# Reading a minibinder's interface with a Bacillaceae protein

A phenylalanine flanked by glycines, at the point where a loop turns into a helix, is the landmark of this site on Group-specific protein from Bacillaceae. The binder is an 83-residue helical miniprotein. Every structure and binding outcome described here comes from a structure prediction model, not from measurement.

Target sequence: MKFYIASSLSNKEQVRYLASRLEEKGFLHTYDWTKNENVNTLEKLAAIGEAEKAAVMDANFFILVLPGGFGSHTELGMAIGSGKRIYIYSASNEPFNPEKTTTFYHIDGISKFVGDFDQFVGHIIKMELAYNA

Starting binder: SYFDFGIDDGKMLDLWLSSQLEAWEKYKDEIDSMSEEEFMNKFAELLEEKAGDEFKDFFKKNGITEDDMYAMFAAIYYAIKNS

Mutations are always in the binder, and target residues are marked as such. Each mutant is built from and compared with the baseline, the best design so far, which stays in place unless a mutant comes out ahead.

## Helix 4, the termini and their neighbours

Q: What happens with Ile76→Phe and Tyr78→Asp, both in helix 4?

A: The mutant comes out far behind in the prediction and cannot be placed reliably. Ile76 rested against target Thr74, and Tyr78 covered target Lys53, Ala54 and Met57. Phenylalanine may crowd the first spot, while aspartate offers a charge where a broad ring lay. Either could be responsible.

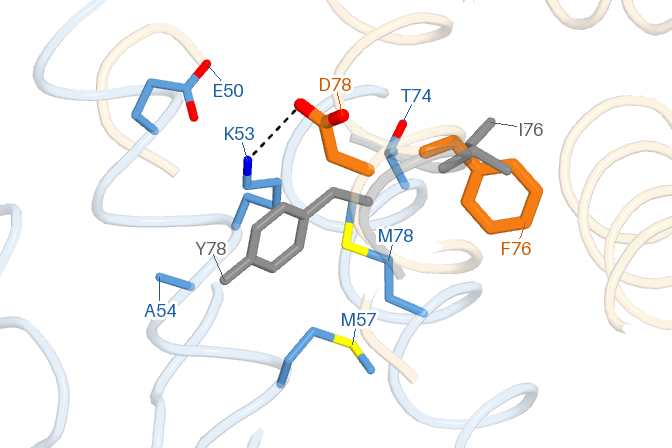
Tyr78→Asp and Ile76→Phe near target Lys53, Ala54, Met57 and Thr74, with old side chains gray, new ones orange and target residues blue. Here and below, any dashes link polar atoms that lie close in one sampled model; the description keeps to bonds found in a majority of the models.

Q: How do Ser1→Tyr (N-terminal loop), Trp16→Tyr (helix 1), Glu36→Gln (helix 2) and Tyr78→Val fare together?

A: The mutant is predicted to bind more weakly. Ser1's backbone hydrogen bond to target Ser7 gives way to a glancing contact with target Leu9. Val78 reaches target Lys53 but loses Ala54 and Met57. These losses are plausible causes, since Tyr16 keeps tryptophan's partners and position 36 stays off the interface.

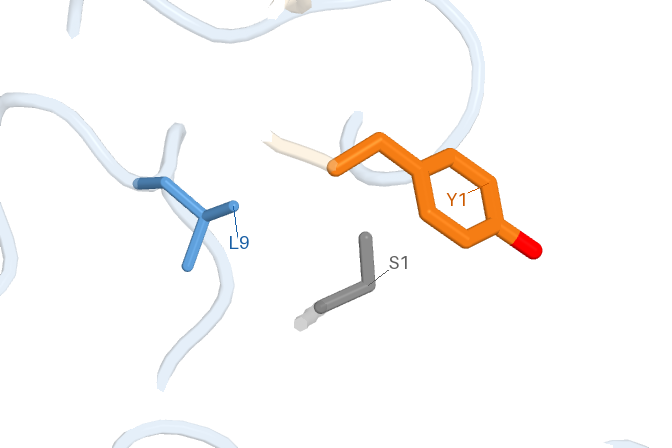
Ser1→Tyr beside target Leu9, with the old binder laid onto the new pose.

Q: What about Gly6→Pro in the N-terminal loop with Ala71→Phe in helix 4?

A: This pair comes out ahead in the prediction and becomes the baseline. Phe71 reaches target Ala46, adding a nonpolar contact that alanine lacked. Pro6, like glycine, only grazes target Gly69, though it may stiffen the loop. Their contributions cannot be separated.

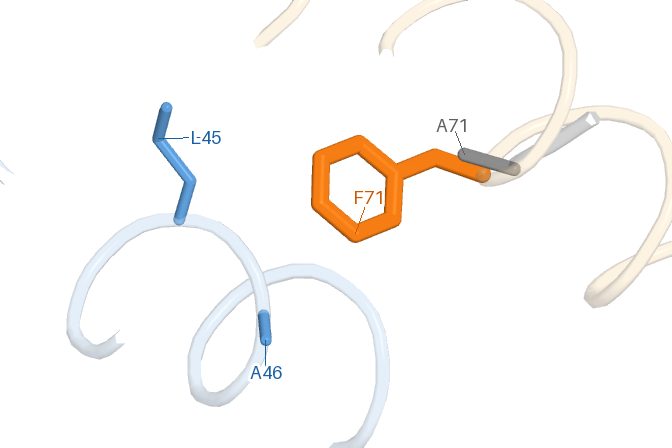
Ala71→Phe beside target Leu45 and Ala46.

Q: What follows from Phe5→Leu and Ile7→Leu in the loop, Leu21→Phe in helix 1 and Ser83→Leu at the C-terminus?

A: Tighter binding is predicted, and all four are carried forward. Positions 5 and 7 keep their contacts. Phe21 retains target Ile80 and Phe104 and adds Gly77 and Gly81, whose lack of side chains leaves room for a ring. Leu83 settles against target Met57 and Met78. The added nonpolar coverage probably outweighs binder Trp24's lost contacts.

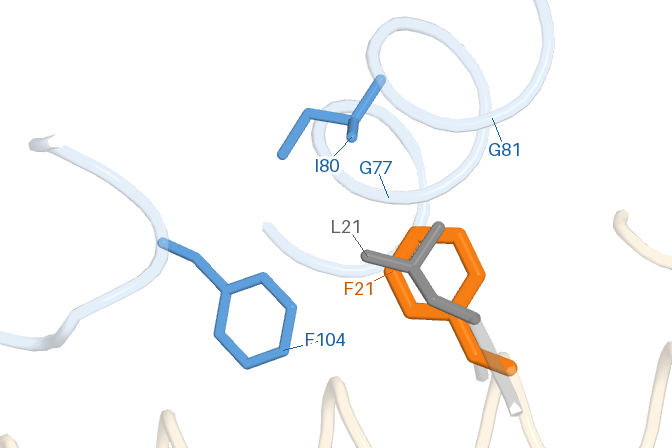
Leu21→Phe among target Gly77, Ile80, Gly81 and Phe104.

## Helix 1 and the adjoining loop

Q: What do Leu13→Phe and Leu17→Ile do in helix 1?

A: They put the design far behind in the prediction, with no dependable bound arrangement. Leu13 lay against target His73 and Thr102, and Leu17 against target Phe104. Both replacements are still hydrophobic, so shape is the likelier problem: a wide ring at 13, or branching near the backbone at 17.

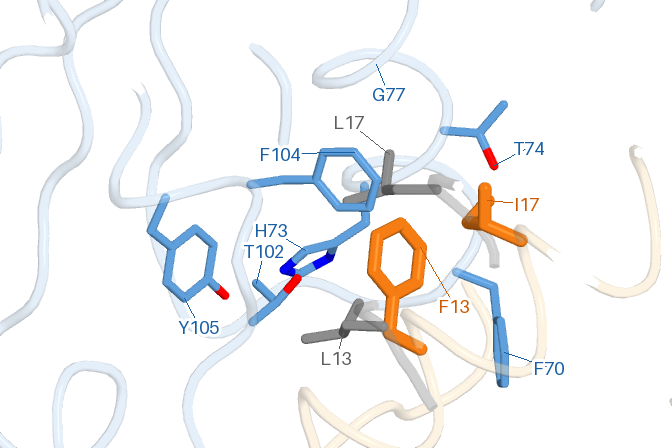
Leu13→Phe and Leu17→Ile near target His73, Thr102 and Phe104.

Q: And Leu13→Tyr with Gln20→His, in the same helix?

A: Predicted binding is much weaker. Tyr13 adds target Leu76 and Phe104 and hydrogen-bonds to the backbone of target His73. His20 trades glutamine's hydrogen bond to target Thr74 for contact with target Gly77 and Met78. The contacts do not readily explain so large a drop, although the ring at 13 may fit only with strain.

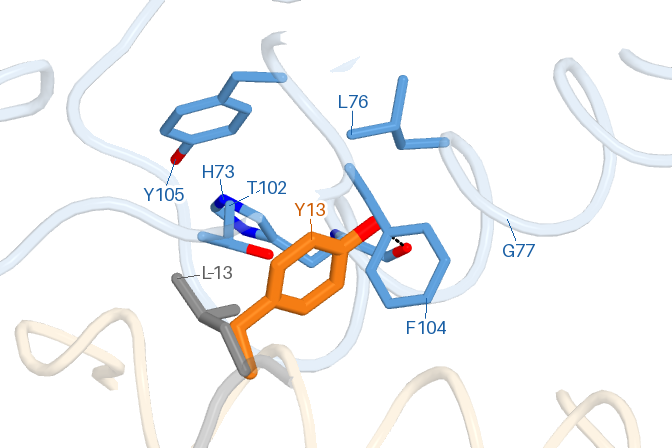
Leu13→Tyr among target His73, Leu76, Thr102 and Phe104.

Q: How does the N-terminal loop respond to Tyr2→Thr and Asp4→Ser?

A: The mutant falls behind in the prediction. Thr2 hydrogen-bonds to target Asn36 and Glu52 but loses tyrosine's reach to target Leu9, Val39 and Leu45. Asp4 bonded to target Ser8, Ser72 and the backbone from Gly69 to Ser72, a natural nest for a carboxylate. Ser4 shifts to target Leu9. The new bonds apparently fail to repay these losses.

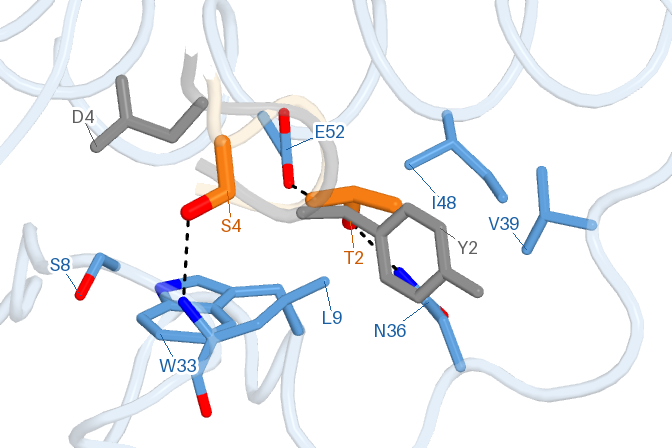
Tyr2→Thr and Asp4→Ser near target Ser8, Leu9, Asn36, Val39 and Glu52.

Q: Where do Leu13→His and Leu17→Ala leave the design?

A: Far behind in the prediction, and without a trustworthy placement. Histidine again puts a ring where leucine met target His73 and Thr102, while alanine is probably too short to cover target Phe104. Rings at 13 look suspect, though each has come with another mutation.

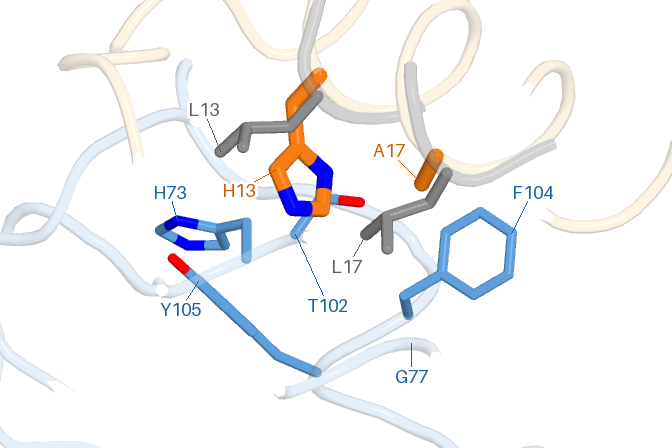
Leu13→His and Leu17→Ala laid onto the earlier design's pose, near target His73, Thr102 and Phe104.

Q: What results from Gly10→Tyr in helix 1 and Ala79→Tyr in helix 4?

A: The mutant is predicted to bind much more weakly. Tyr10 touches target Pro95, Lys100, Thr101 and Tyr105, but glycine's backbone hydrogen bond to target Lys100 disappears. Tyr79 meets only target Met78, as alanine did, and binder Leu83 loses target Met57. Bulk at either position may prevent a close approach.

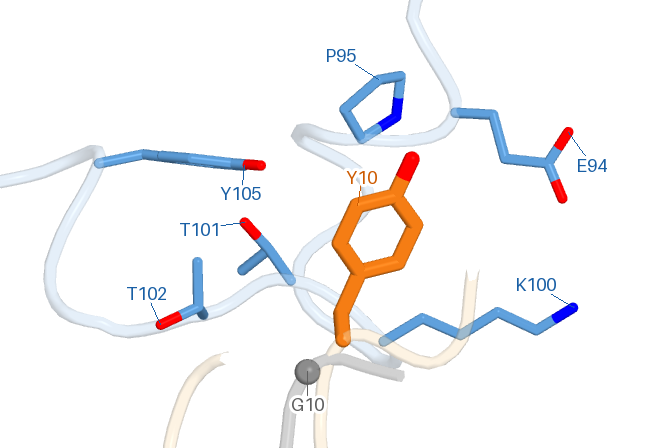
Gly10→Tyr beside target Pro95, Lys100, Thr101 and Tyr105.

## Around target Phe70 and its helix

Q: What is the effect of Leu5→Asp and Leu7→Tyr in the loop?

A: The design drops far behind in the prediction. Position 5's backbone hydrogen bond moves from target Phe70 to Gly69. Tyr7 keeps leucine's contacts and adds a backbone bond to target Gly68, while binder Asp4 loses target Ser8. The loop seems to slip, perhaps because a second aspartate sits beside Asp4.

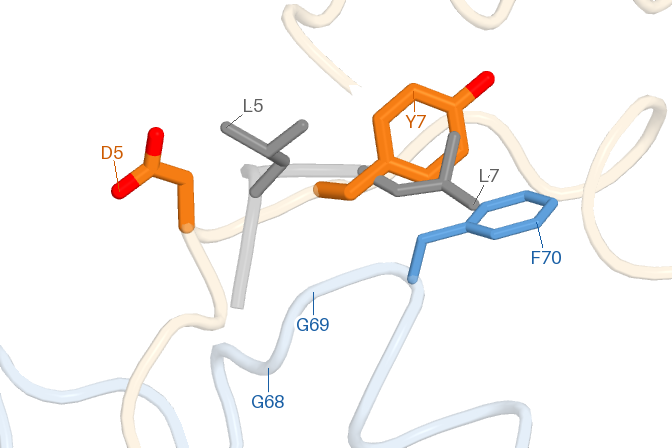
Leu7→Tyr and Leu5→Asp beside target Gly68, Gly69 and Phe70.

Q: How do Gln20→Phe in helix 1 and Ile76→Val in helix 4 compare with the baseline?

A: They come out ahead in the prediction and join it. Phe20 gives up glutamine's hydrogen bond but spreads across target Thr74, Gly77 and Met78, a largely nonpolar surface suited to a flat ring. Val76 draws back from target Thr74, possibly making room, so the two may cooperate.

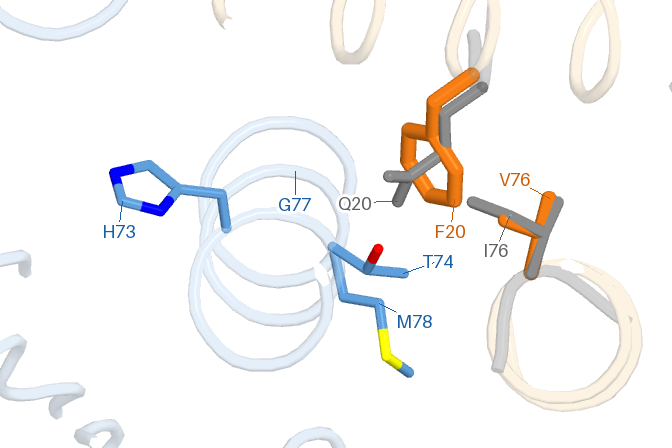
Gln20→Phe and Ile76→Val near target Thr74, Gly77 and Met78.

Q: What comes of Leu5→Pro, Phe21→Trp, Phe58→Gly (helix 3) and Leu83→Gln?

A: Much weaker binding is predicted. Pro5 keeps its backbone bond, but Trp21 touches only target Gly81, abandoning Gly77, Ile80 and Phe104, perhaps because it is too large. Gly58 loses target Phe70 and may loosen its own helix. Gln83 largely lets go of target Met57 and Met78. The blame could be shared.

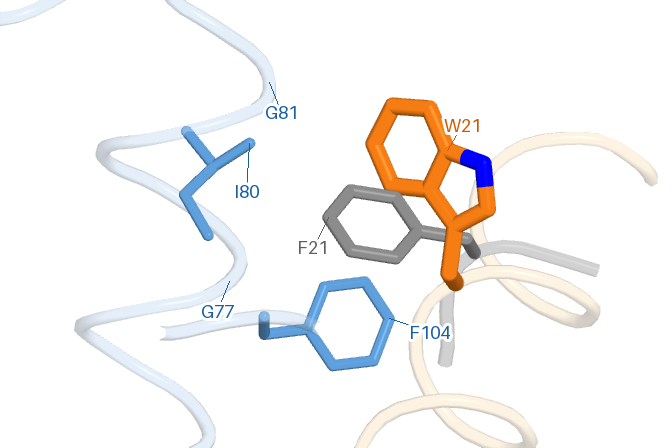
Phe21→Trp near target Gly77, Ile80, Gly81 and Phe104.

Q: What happens to the design with Trp16→Thr and Phe20→Leu in helix 1?

A: It comes out far behind in the prediction, and its position on the target becomes uncertain. Trp16 lay against target Phe70 and hydrogen-bonded to target Thr74, while Phe20 covered the neighbouring surface. Shrinking both probably leaves a gap in the middle of the interface.

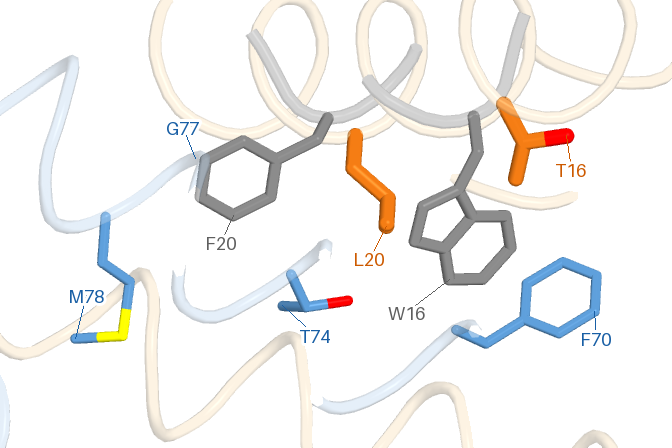
Phe20→Leu and Trp16→Thr laid onto the earlier design's pose, near target Phe70, Thr74, Gly77 and Met78.

## The flanks and the glycine-rich loop

Q: How do Leu13→Ala in helix 1 and Ala75→Met in helix 4 fare?

A: The mutant is predicted to bind more tightly and becomes the baseline. Ala13 keeps target Thr102, and binder Leu7 takes up the contact with target His73. Met75 stretches to target Gly49 and Lys53, where alanine made only faint contact. Relief of crowding at 13 would fit the results with rings there, but methionine's reach may equally explain the gain.

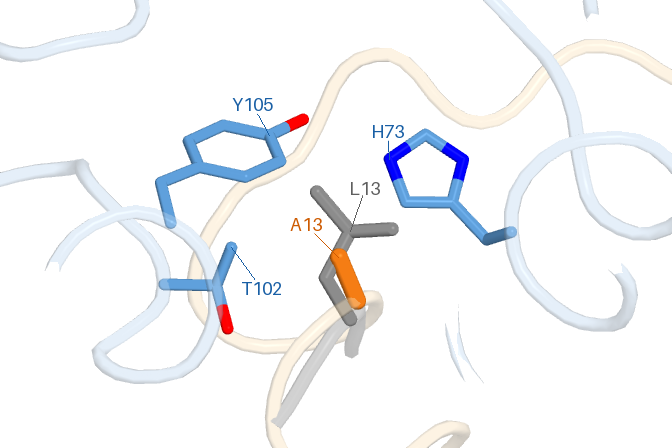
Leu13→Ala beside target His73, Thr102 and Tyr105.

Q: What about Tyr2→Gly, Phe21→Tyr, Phe59→Leu (helix 3) and Met72→Lys (helix 4)?

A: This combination lands far behind in the prediction. Gly2 loses all of tyrosine's contacts, and binder Ser1 loses its bonds to target Ser7 and Glu52. Tyr21 hydrogen-bonds to the target backbone but leaves target Ile80. Leu59 only brushes target Phe70, and Lys72 brings a charge beside that ring. The released N-terminus is a plausible cause, though not an isolated one.

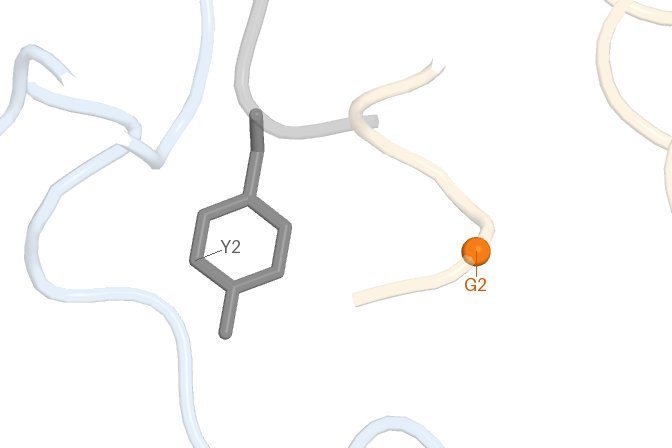
Tyr2→Gly, with the old binder laid onto the new pose and no target residue close enough to be drawn.

Q: What follows from Asp4→Phe in the loop and Asp14→Val in helix 1?

A: The mutant is predicted to bind far more weakly. Phe4 makes no lasting contact where aspartate was cradled by target Ser8 and Gly69 through Ser72. Val14 still touches target Thr102 but loses the hydrogen bonds to target Thr102 and Thr103. Both pockets offer hydroxyls and backbone groups that nonpolar side chains cannot satisfy, which probably explains the drop.

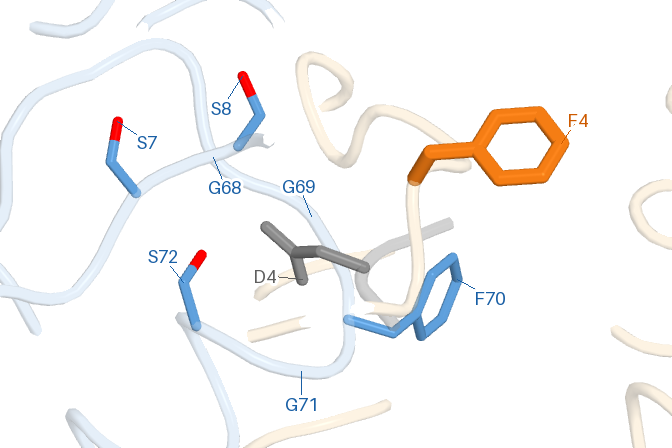
Asp4→Phe near target Ser7, Ser8 and Gly68 through Ser72.

Q: What do Phe58→Met and Phe59→Leu do in helix 3?

A: The mutant comes out about level in the prediction, so the baseline stays. Both rings touched target Phe70. Met58 preserves that contact and Leu59 does not, which suggests that this edge of the pocket tolerates other hydrophobic side chains.

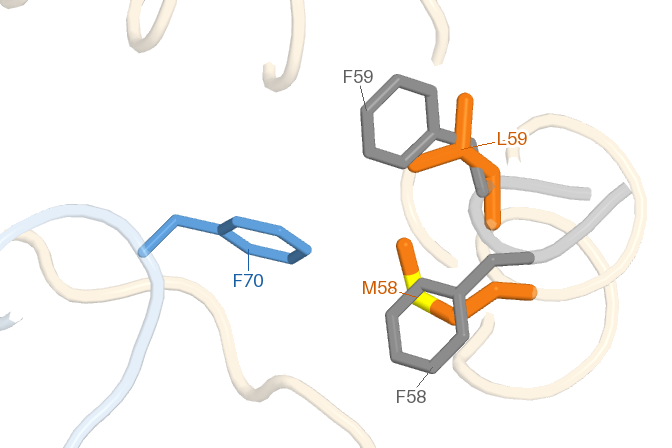
Phe58→Met and Phe59→Leu beside target Phe70.

## What the target asks of a binder

The best design carries Phe5→Leu, Gly6→Pro, Ile7→Leu, Leu13→Ala, Gln20→Phe, Leu21→Phe, Ala71→Phe, Ala75→Met, Ile76→Val and Ser83→Leu. It comes out far ahead of the start in the prediction, with a confidently modelled interface.

Final binder: SYFDLPLDDGKMADLWLSSFFEAWEKYKDEIDSMSEEEFMNKFAELLEEKAGDEFKDFFKKNGITEDDMYFMFAMVYYAIKNL

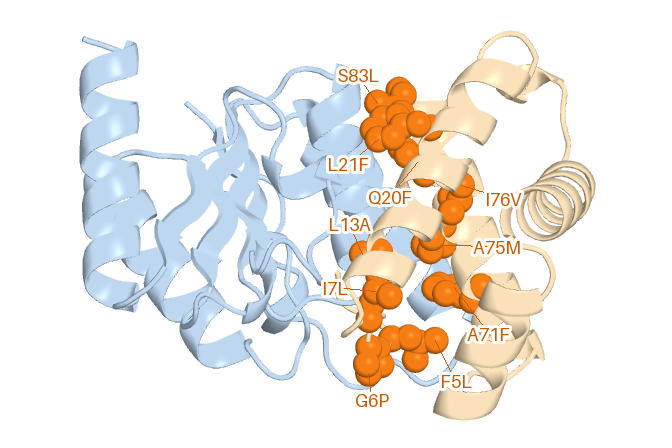
The whole final complex, with the target pale blue, the binder pale orange and side chains that differ from the start as orange spheres.

Because mutations came in groups, these preferences are inferences. The predictions favor keeping the binder's polar anchors: Asp4 in the target's glycine-rich loop, Asp14 at target Thr102 and Thr103, and Gly10's backbone against target Lys100. They favor Ser1 and a broad Tyr2 at the N-terminus.

They also favor hydrophobic cover. Binder Leu7, Trp16 and Met72 surround target Phe70, with some latitude at binder positions 58 and 59. Leu17, Phe20 and Phe21 cover the target surface from Thr74 to Ile80, along with Phe104. On the other flank, binder Phe71, Met75, Tyr78 and Leu83 line the target helix from Leu45 to Met57.

The predictions favor small side chains at binder positions 10, 13, 76 and 79, and disfavor rings there. They also weigh against an acid at 5 or 78, tryptophan or tyrosine at 21, shrinking Tyr2 or Trp16, and replacing the anchoring aspartates with nonpolar residues.